# Substitutions in a nanobody against phenylacetic acid degradation protein b

The target is bacterial phenylacetic acid degradation protein b: MLDKVYDVFARKDRGDQLVHIGYVDAMDDETAKVHAWTTYDEERWFEMCVVERTAIVPVNRDDGPFAKARRAAHHD

The starting nanobody, numbered sequentially along its chain, is: EVQLVESGGGLVQPGRSLTLSCAASGFTVSTTANGWYRQAPGKQRELVAAIGRGRTLYADSVKGRFTISRDNAKNSIYLQMNSLRPEDTALYYCAAYDLSTNADYWGQGTQVTVSS

A model of the two together, with the target as the first chain:
């Protein structure tokens, strides 16, 4: 059974920008929200959201963290 | 070798209580985030409750009625369900998500049927 990769974006305070803080694996959007909330719970995030990695369209790099192909090493 | 086994389901009348249990083997629940999900026939699976390192999350439909807990000594996760309603009828799944490896583990489910 293969999960999808969801990238997690968050900010600590209302005035901050959303930044990429990591990823989670999940089979659907609702599970991804739970996994993100429970995985990245060491900080009190003001806002957190997830996006399925395949929905991210790279503009100028094919070798960055949002590449569509599976990575041979789970380096982030 | 990794297992989550749910128990405690059954047929109960509206307004009654049930406690669901989820015993883990092959890994330690203290290093995971844990959740209970449910799926009724013809509906999508939905979150019921989740517990991270110290924070909990509940679906709006169960807030104030259900409580998730984790007992690290027994390597188990629980769902206390009070004031049960017919709308709570579903197959309830226990899940664990490893915070370091992103491995996602699921039980086979236990049926809860609330009927007058």
């Amino acid at each position: 059974m293969l999960d999808k990769v969801y990238d997690v974006f968050a900010r600590k305070d209302r005035g901050d920008q959303l930044v990429h803080i990591g990823y989670v694996d999940a089979m659907d959007d609702e599970t991804a929200k739970v996994h993100a909330w429970t995985t990245y719970d060491e900080e009190r995030w003001f806002e957190m959201c997830v996006v399925e990695r395949t929905a991210i369209v790279p503009v100028n790099r094919d070798d960055g963290p949002f590449a569509k192909a599976r990575r041979a090493a789970h380096h982030d | 070798e990794v297992q989550l086994v749910e128990s405690g389901g059954g047929l109960v009348q509206p307004g009654r209580s049930l406690t669901l249990s989820c015993a883990a083997s092959g890994f330690t629940v203290s290093t995971t985030a844990n959740g209970w999900y449910r799926q009724a026939p013809g509906k999508q699976r939905e979150l019921v409750a989740a517990i991270g390192r110290g924070r909990t999350l509940y679906a709006d439909s169960v807030k104030g009625r259900f409580t998730i807990s984790r007992d690290n000594a027994k390597n188990s996760i629980y769902l206390q369900m009070n004031s049960l309603r017919p709308e709570d009828t579903a197959l309830y799944y226990c899940a664990a998500y490893d915070l370091s490896t992103n491995a996602d583990y699921w039980g086979q489910g236990t049926q809860v049927t609330v009927s007058s």

All structures and binding outcomes described here are computed predictions, not measurements.

## Round 1: p.Ala33Leu and p.Tyr97Trp

Against the template (the best design so far, initially the starting nanobody), the variant with p.Ala33Leu in CDR1 and p.Tyr97Trp in CDR3 loses on predicted affinity. Both side chains grow, but neither design is placed reliably on the target, so contacts cannot explain the loss.

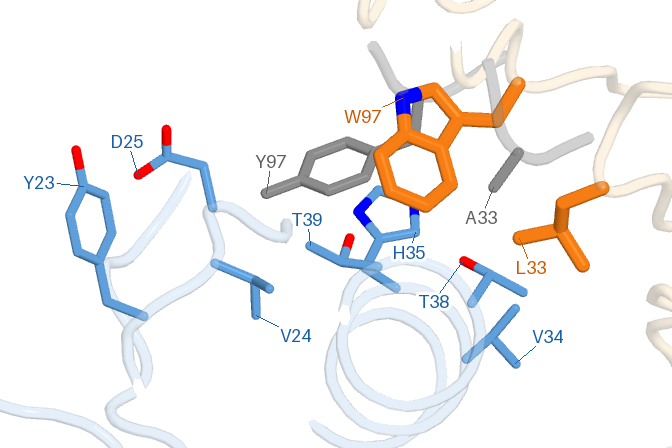
The p.Ala33Leu and p.Tyr97Trp sites, with old side chains gray, new ones orange and target residues, including Val34, His35 and Thr38, blue. These views use one predicted model apiece and draw its polar contacts as dashes; the discussion ignores those that don't recur across predictions.

## Round 2: p.Leu99His

With p.Leu99His in CDR3, predicted affinity stays about where it was. Exchanging an aliphatic side chain for a polar ring leaves the binding mode unresolved, and the template keeps Leu99.

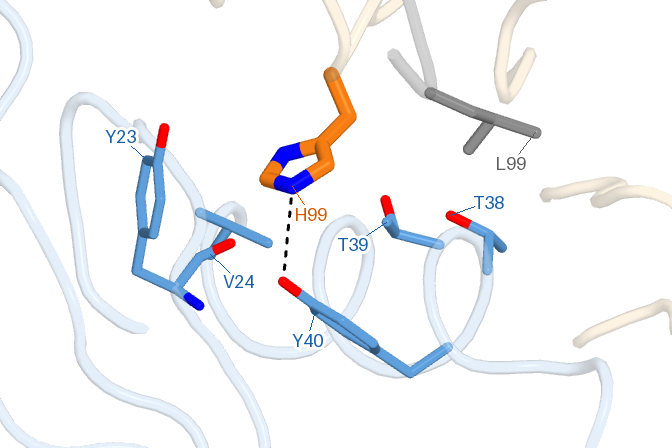
The p.Leu99His site with target Thr38, Thr39 and Tyr40.

## Round 3: p.Tyr97Gly

For this binder, p.Tyr97Gly hinders predicted binding. Glycine removes an aromatic ring and may loosen CDR3, although there is no dependable pose to support either explanation.

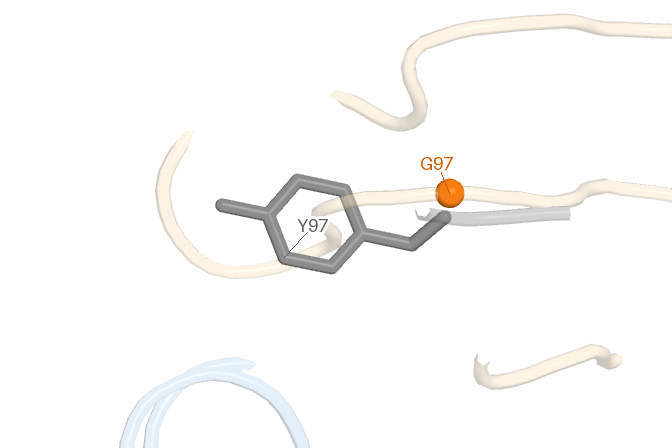
The p.Tyr97Gly site, with the old binder laid onto the new pose.

## Round 4: p.Leu57Phe

As a result of p.Leu57Phe in CDR2, computed affinity decreases. The side chain stays hydrophobic but becomes bulkier. With the pose still uncertain, the cause of the loss is unknown.

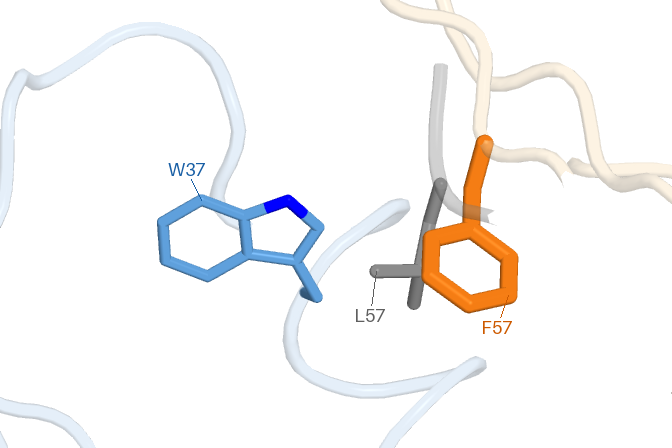
The p.Leu57Phe site with target Trp37.

## Round 5: p.Tyr97Asn and p.Asp104Asn

Carrying p.Tyr97Asn and p.Asp104Asn in CDR3, the modelled complex appears less stable than the template's. A ring and a negative charge disappear together, and no reliable contacts separate their effects. Every variant replacing Tyr97 has lost, which suggests that tyrosine suits this position.

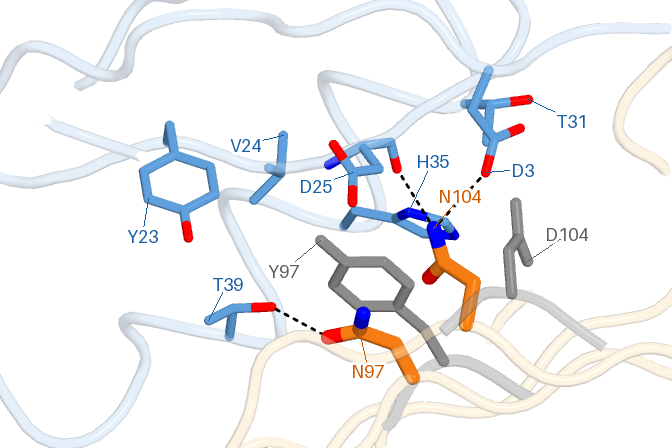
The p.Tyr97Asn and p.Asp104Asn sites with target Asp25, Thr31 and His35.

## Round 6: p.Leu99Tyr and p.Asp104Arg

Against the template, the variant with p.Leu99Tyr and p.Asp104Arg loses on predicted affinity. CDR3 gains a ring and undergoes a charge reversal, but its placement remains unclear and neither change can be singled out.

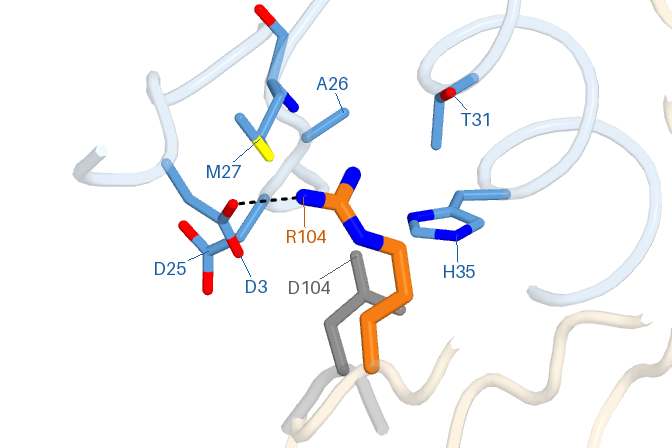
The p.Asp104Arg site with target Asp25, Thr31 and His35.

## Round 7: p.Gly54Tyr and p.Asp104Lys

With p.Gly54Tyr in CDR2 and p.Asp104Lys in CDR3, expected affinity falls, again without a trustworthy pose. The repeated losses hint that binder Asp104 matters, although it has so far changed only alongside another residue. The starting nanobody remains the template.

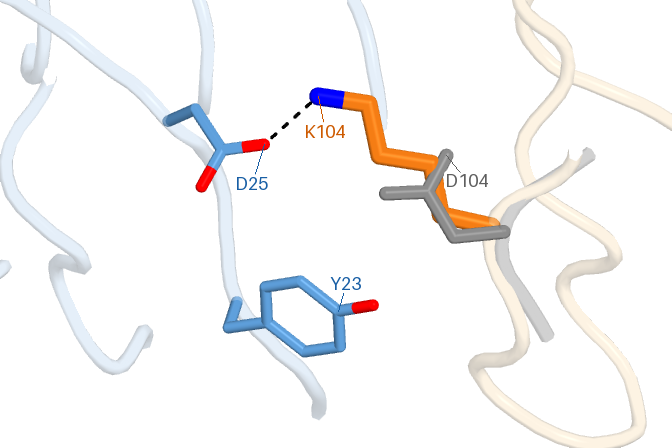
The p.Asp104Lys site with target Tyr23 and Asp25, the old binder laid onto the new pose.

## Round 8: p.Arg55Ile and p.Leu99Lys

For this binder, combining p.Arg55Ile in CDR2 with p.Leu99Lys in CDR3 helps predicted binding, and the variant becomes the template. A credible pose now emerges. Binder Ile55 rests against target Trp37, while binder Lys99 lies against target Thr38, hydrogen-bonds to its backbone and forms a salt bridge with target Asp41.

Lysine offers a long nonpolar stem and a charged tip, which plausibly suit a threonine next to an acidic residue. The round does not, however, isolate either substitution.

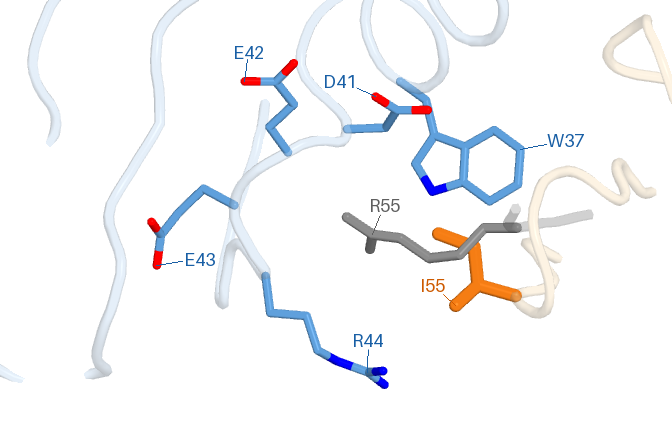
The p.Arg55Ile site with target Trp37, Asp41 and Glu42.

## Round 9: p.Ile51Val

After p.Ile51Val in CDR2, computed affinity holds. Binder Ile51 only grazes target Trp37, and the shorter valine makes no lasting contact, so little seems to be at stake. The template keeps Ile51.

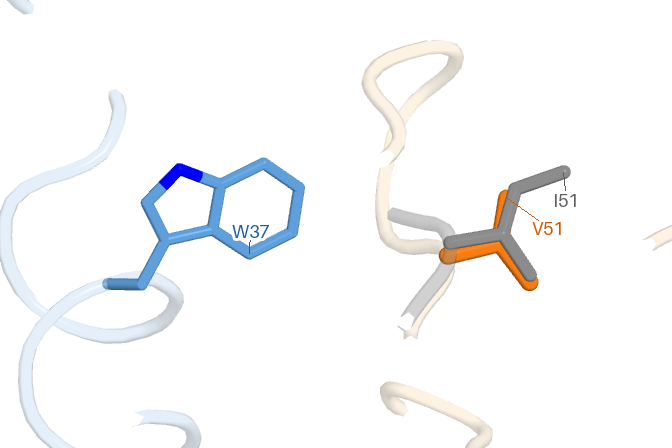
The p.Ile51Val site with target Trp37.

## Round 10: p.Arg53Lys and p.Thr101Ile

Carrying p.Arg53Lys in CDR2 and p.Thr101Ile in CDR3, the modelled complex appears about as stable as the template's, and neither substitution is kept. Lysine preserves the charge of binder Arg53 but not its salt bridge to target Asp41. Position 101 has no persistent contact in either form.

In the framework, Arg45 loses its salt bridge to target Asp28, and Glu46 its packing against target Glu30. The contacts do not explain why these losses cost so little.

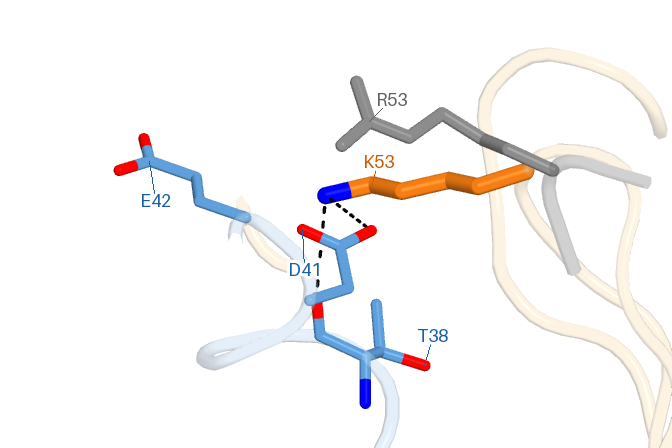
The p.Arg53Lys site with target Thr38, Asp41 and Glu42.

## Round 11: p.Asp104Val

Against the template, the p.Asp104Val variant loses heavily on predicted affinity. Binder Asp104 sits against target His35 and hydrogen-bonds to it, whereas the variant has no reliable pose at all. Valine's side chain cannot accept a hydrogen bond, so this single substitution suggests that the carboxylate and histidine pairing anchors CDR3.

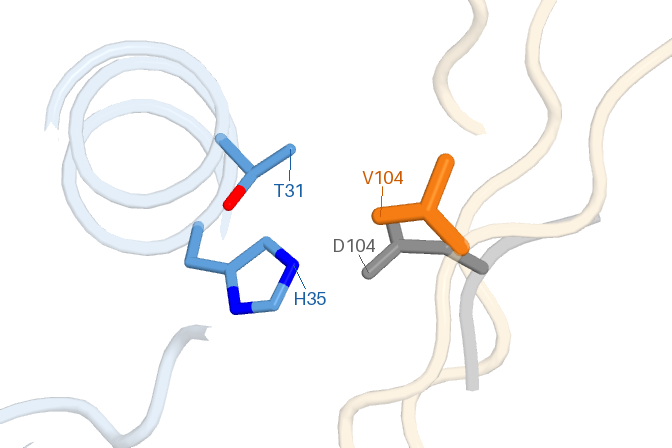
The p.Asp104Val site with target Thr31 and His35, the variant laid onto the earlier pose.

## Round 12: p.Thr56Leu

With p.Thr56Leu in CDR2, predicted affinity is essentially unchanged, and the template keeps Thr56. The threonine's marginal contact with target Trp37 disappears and the pose shifts.

Binder framework Tyr37 trades packing against target Glu30 and Thr31 for packing against Met27 and a hydrogen bond to Thr31. Binder Ile55 gains contact with target Val34, while binder Arg45 loses its salt bridge to target Asp28. These changes may roughly cancel.

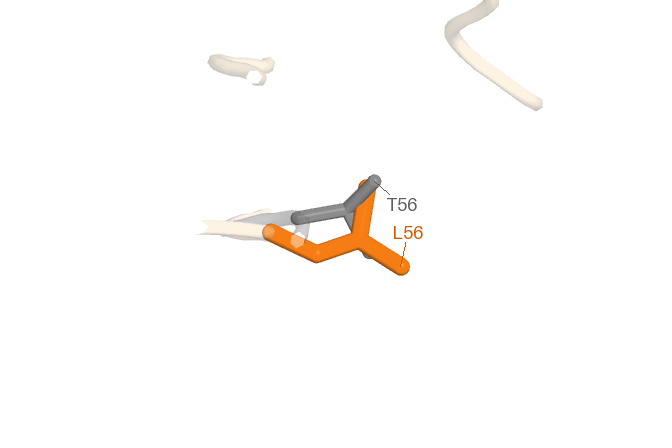
The p.Thr56Leu site, with the old binder laid onto the new pose.

## Round 13: p.Asn102Glu

For this binder, p.Asn102Glu in CDR3 is predicted to be binding-neutral, and it is not kept. Binder Asn102 brushes target Asp3, Asp25 and His35. Glutamate brings a like charge near that Asp25, and binder Asp104 loses its packing against His35. Both changes look unfavorable, so the contacts do not account for the tie.

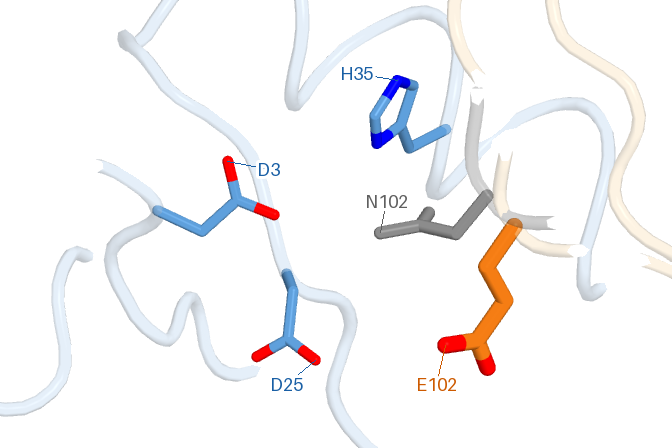
The p.Asn102Glu site with target Asp3, Asp25 and His35.

## Round 14: p.Thr28Ala and p.Gly52His

As a result of p.Thr28Ala in CDR1 and p.Gly52His in CDR2, computed affinity increases, and both enter the template. Binder position 28 makes no lasting target contact before or after. Where Gly52 hardly reaches target Trp37, His52 fits against target Trp37, Thr38 and Asp41 and hydrogen-bonds to the aspartate.

An imidazole ring can both fill space beside a tryptophan and donate a hydrogen bond to a carboxylate. This is a plausible source of the gain, although neither substitution is tested alone.

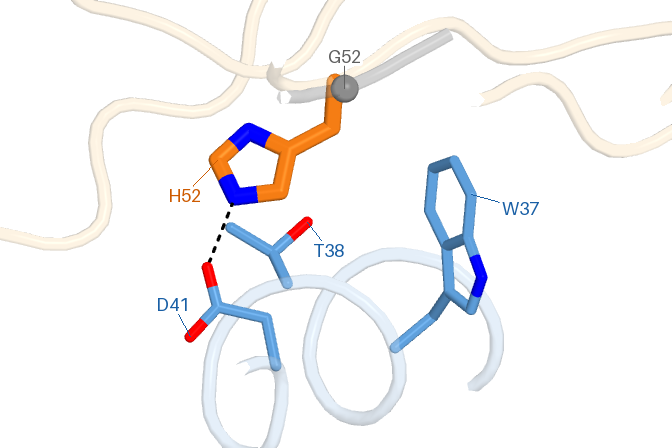
The p.Gly52His site with target Trp37, Thr38 and Asp41.

## Round 15: p.Arg53Tyr and p.Asp104Gly

Carrying p.Arg53Tyr and p.Asp104Gly, the modelled complex appears far less stable than the template's. At binder position 53, a salt bridge to target Asp41 gives way to a glancing contact. At position 104, both the hydrogen bond and the packing with target His35 vanish. Rounds 10 and 11 suggest that losing Asp104 is the costlier change, but both may contribute.

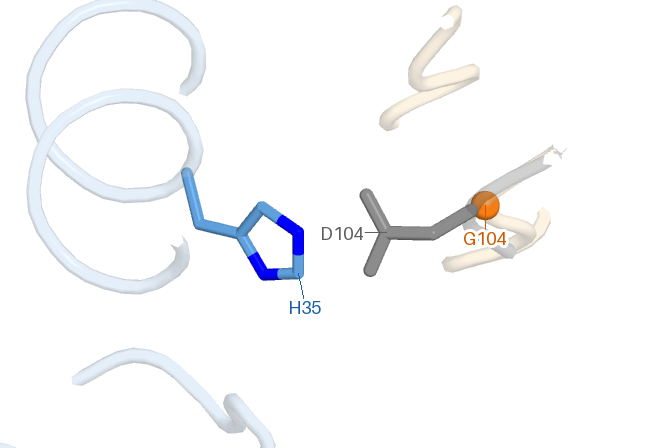
The p.Asp104Gly site with target His35.

## Round 16: p.Ile55Arg

Against the template, the p.Ile55Arg variant wins on predicted affinity and is carried forward. The restored arginine lies against target Trp37, as isoleucine does, and binder Asn102 gains a hydrogen bond to the backbone of target Asp25.

A guanidinium group may be the better partner for an aromatic ring on an acidic surface. The reversion also suggests that the gain in round 8 comes from p.Leu99Lys.

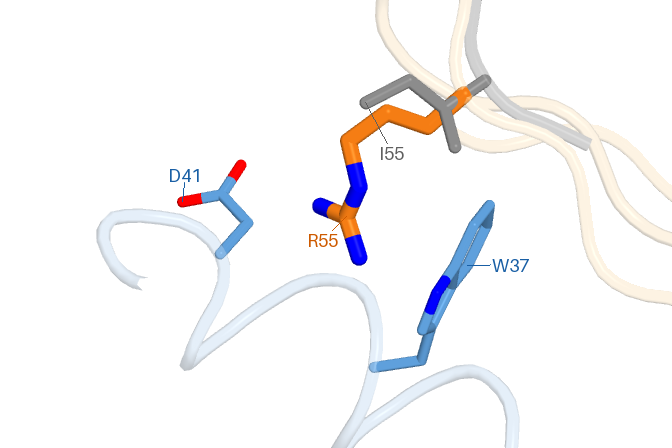
The p.Ile55Arg site with target Trp37 and Asp41.

## Round 17: p.Gly54Thr and p.Lys99Ala

With p.Gly54Thr and p.Lys99Ala, expected affinity stays about level, and the template is unchanged. Binder position 54 has no persistent contact either way. Binder Lys99 lies along target Thr38 and Thr39, whereas alanine only skims Thr38.

In this template Lys99 no longer forms a salt bridge with target Asp41, which binder His52 and Arg53 engage. That may explain why the lysine now seems dispensable.

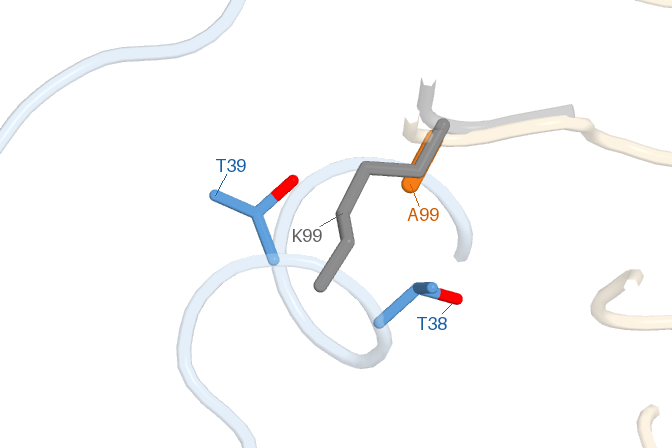
The p.Lys99Ala site with target Thr38 and Thr39.

## The final design

The best design is the template from round 16, which differs from the start by p.Thr28Ala, p.Gly52His and p.Leu99Lys. Its predicted binding is far better than that of the starting nanobody, and its interface is modelled with moderate confidence.

Its sequence is: EVQLVESGGGLVQPGRSLTLSCAASGFAVSTTANGWYRQAPGKQRELVAAIHRGRTLYADSVKGRFTISRDNAKNSIYLQMNSLRPEDTALYYCAAYDKSTNADYWGQGTQVTVSS

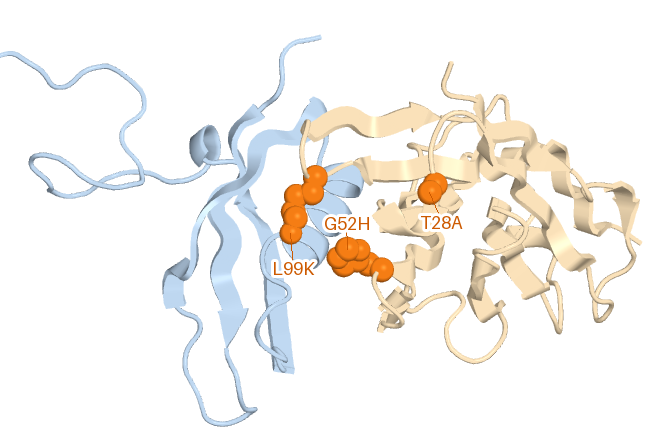
The final complex, with the target pale blue, the binder pale orange and the side chains that differ from the start as orange spheres.

## What the predictions favor

The predictions favor a binder that covers the target's helical stretch from Glu30 to Thr39 and supplies polar partners for His35 and Asp41. The clearest preference is for aspartate at binder position 104, hydrogen-bonded to target His35. Nearby, binder Tyr97 covers target Val34, His35 and Thr38.

In CDR2, the favored residues are histidine at 52, which combines packing with a hydrogen bond to target Asp41, and arginine at 55 against target Trp37. Binder Ala50 and Leu57 also meet that tryptophan. Binder Arg53 and Lys99 add positive charge near the target's acidic loop, although variants with Lys53 or, later, Ala99 hold level. Framework Tyr37, Leu47 and Trp106 cover the start of the helical stretch, and Arg45 pairs with target Asp28.

The predictions argue against replacing binder Asp104 or Tyr97, since every variant that does so fares worse, though often with a second substitution present. Phenylalanine at 57 is also disfavored in the starting design. The substitutions tried at the marginal positions 51, 56, 101 and 102 bring no predicted gain.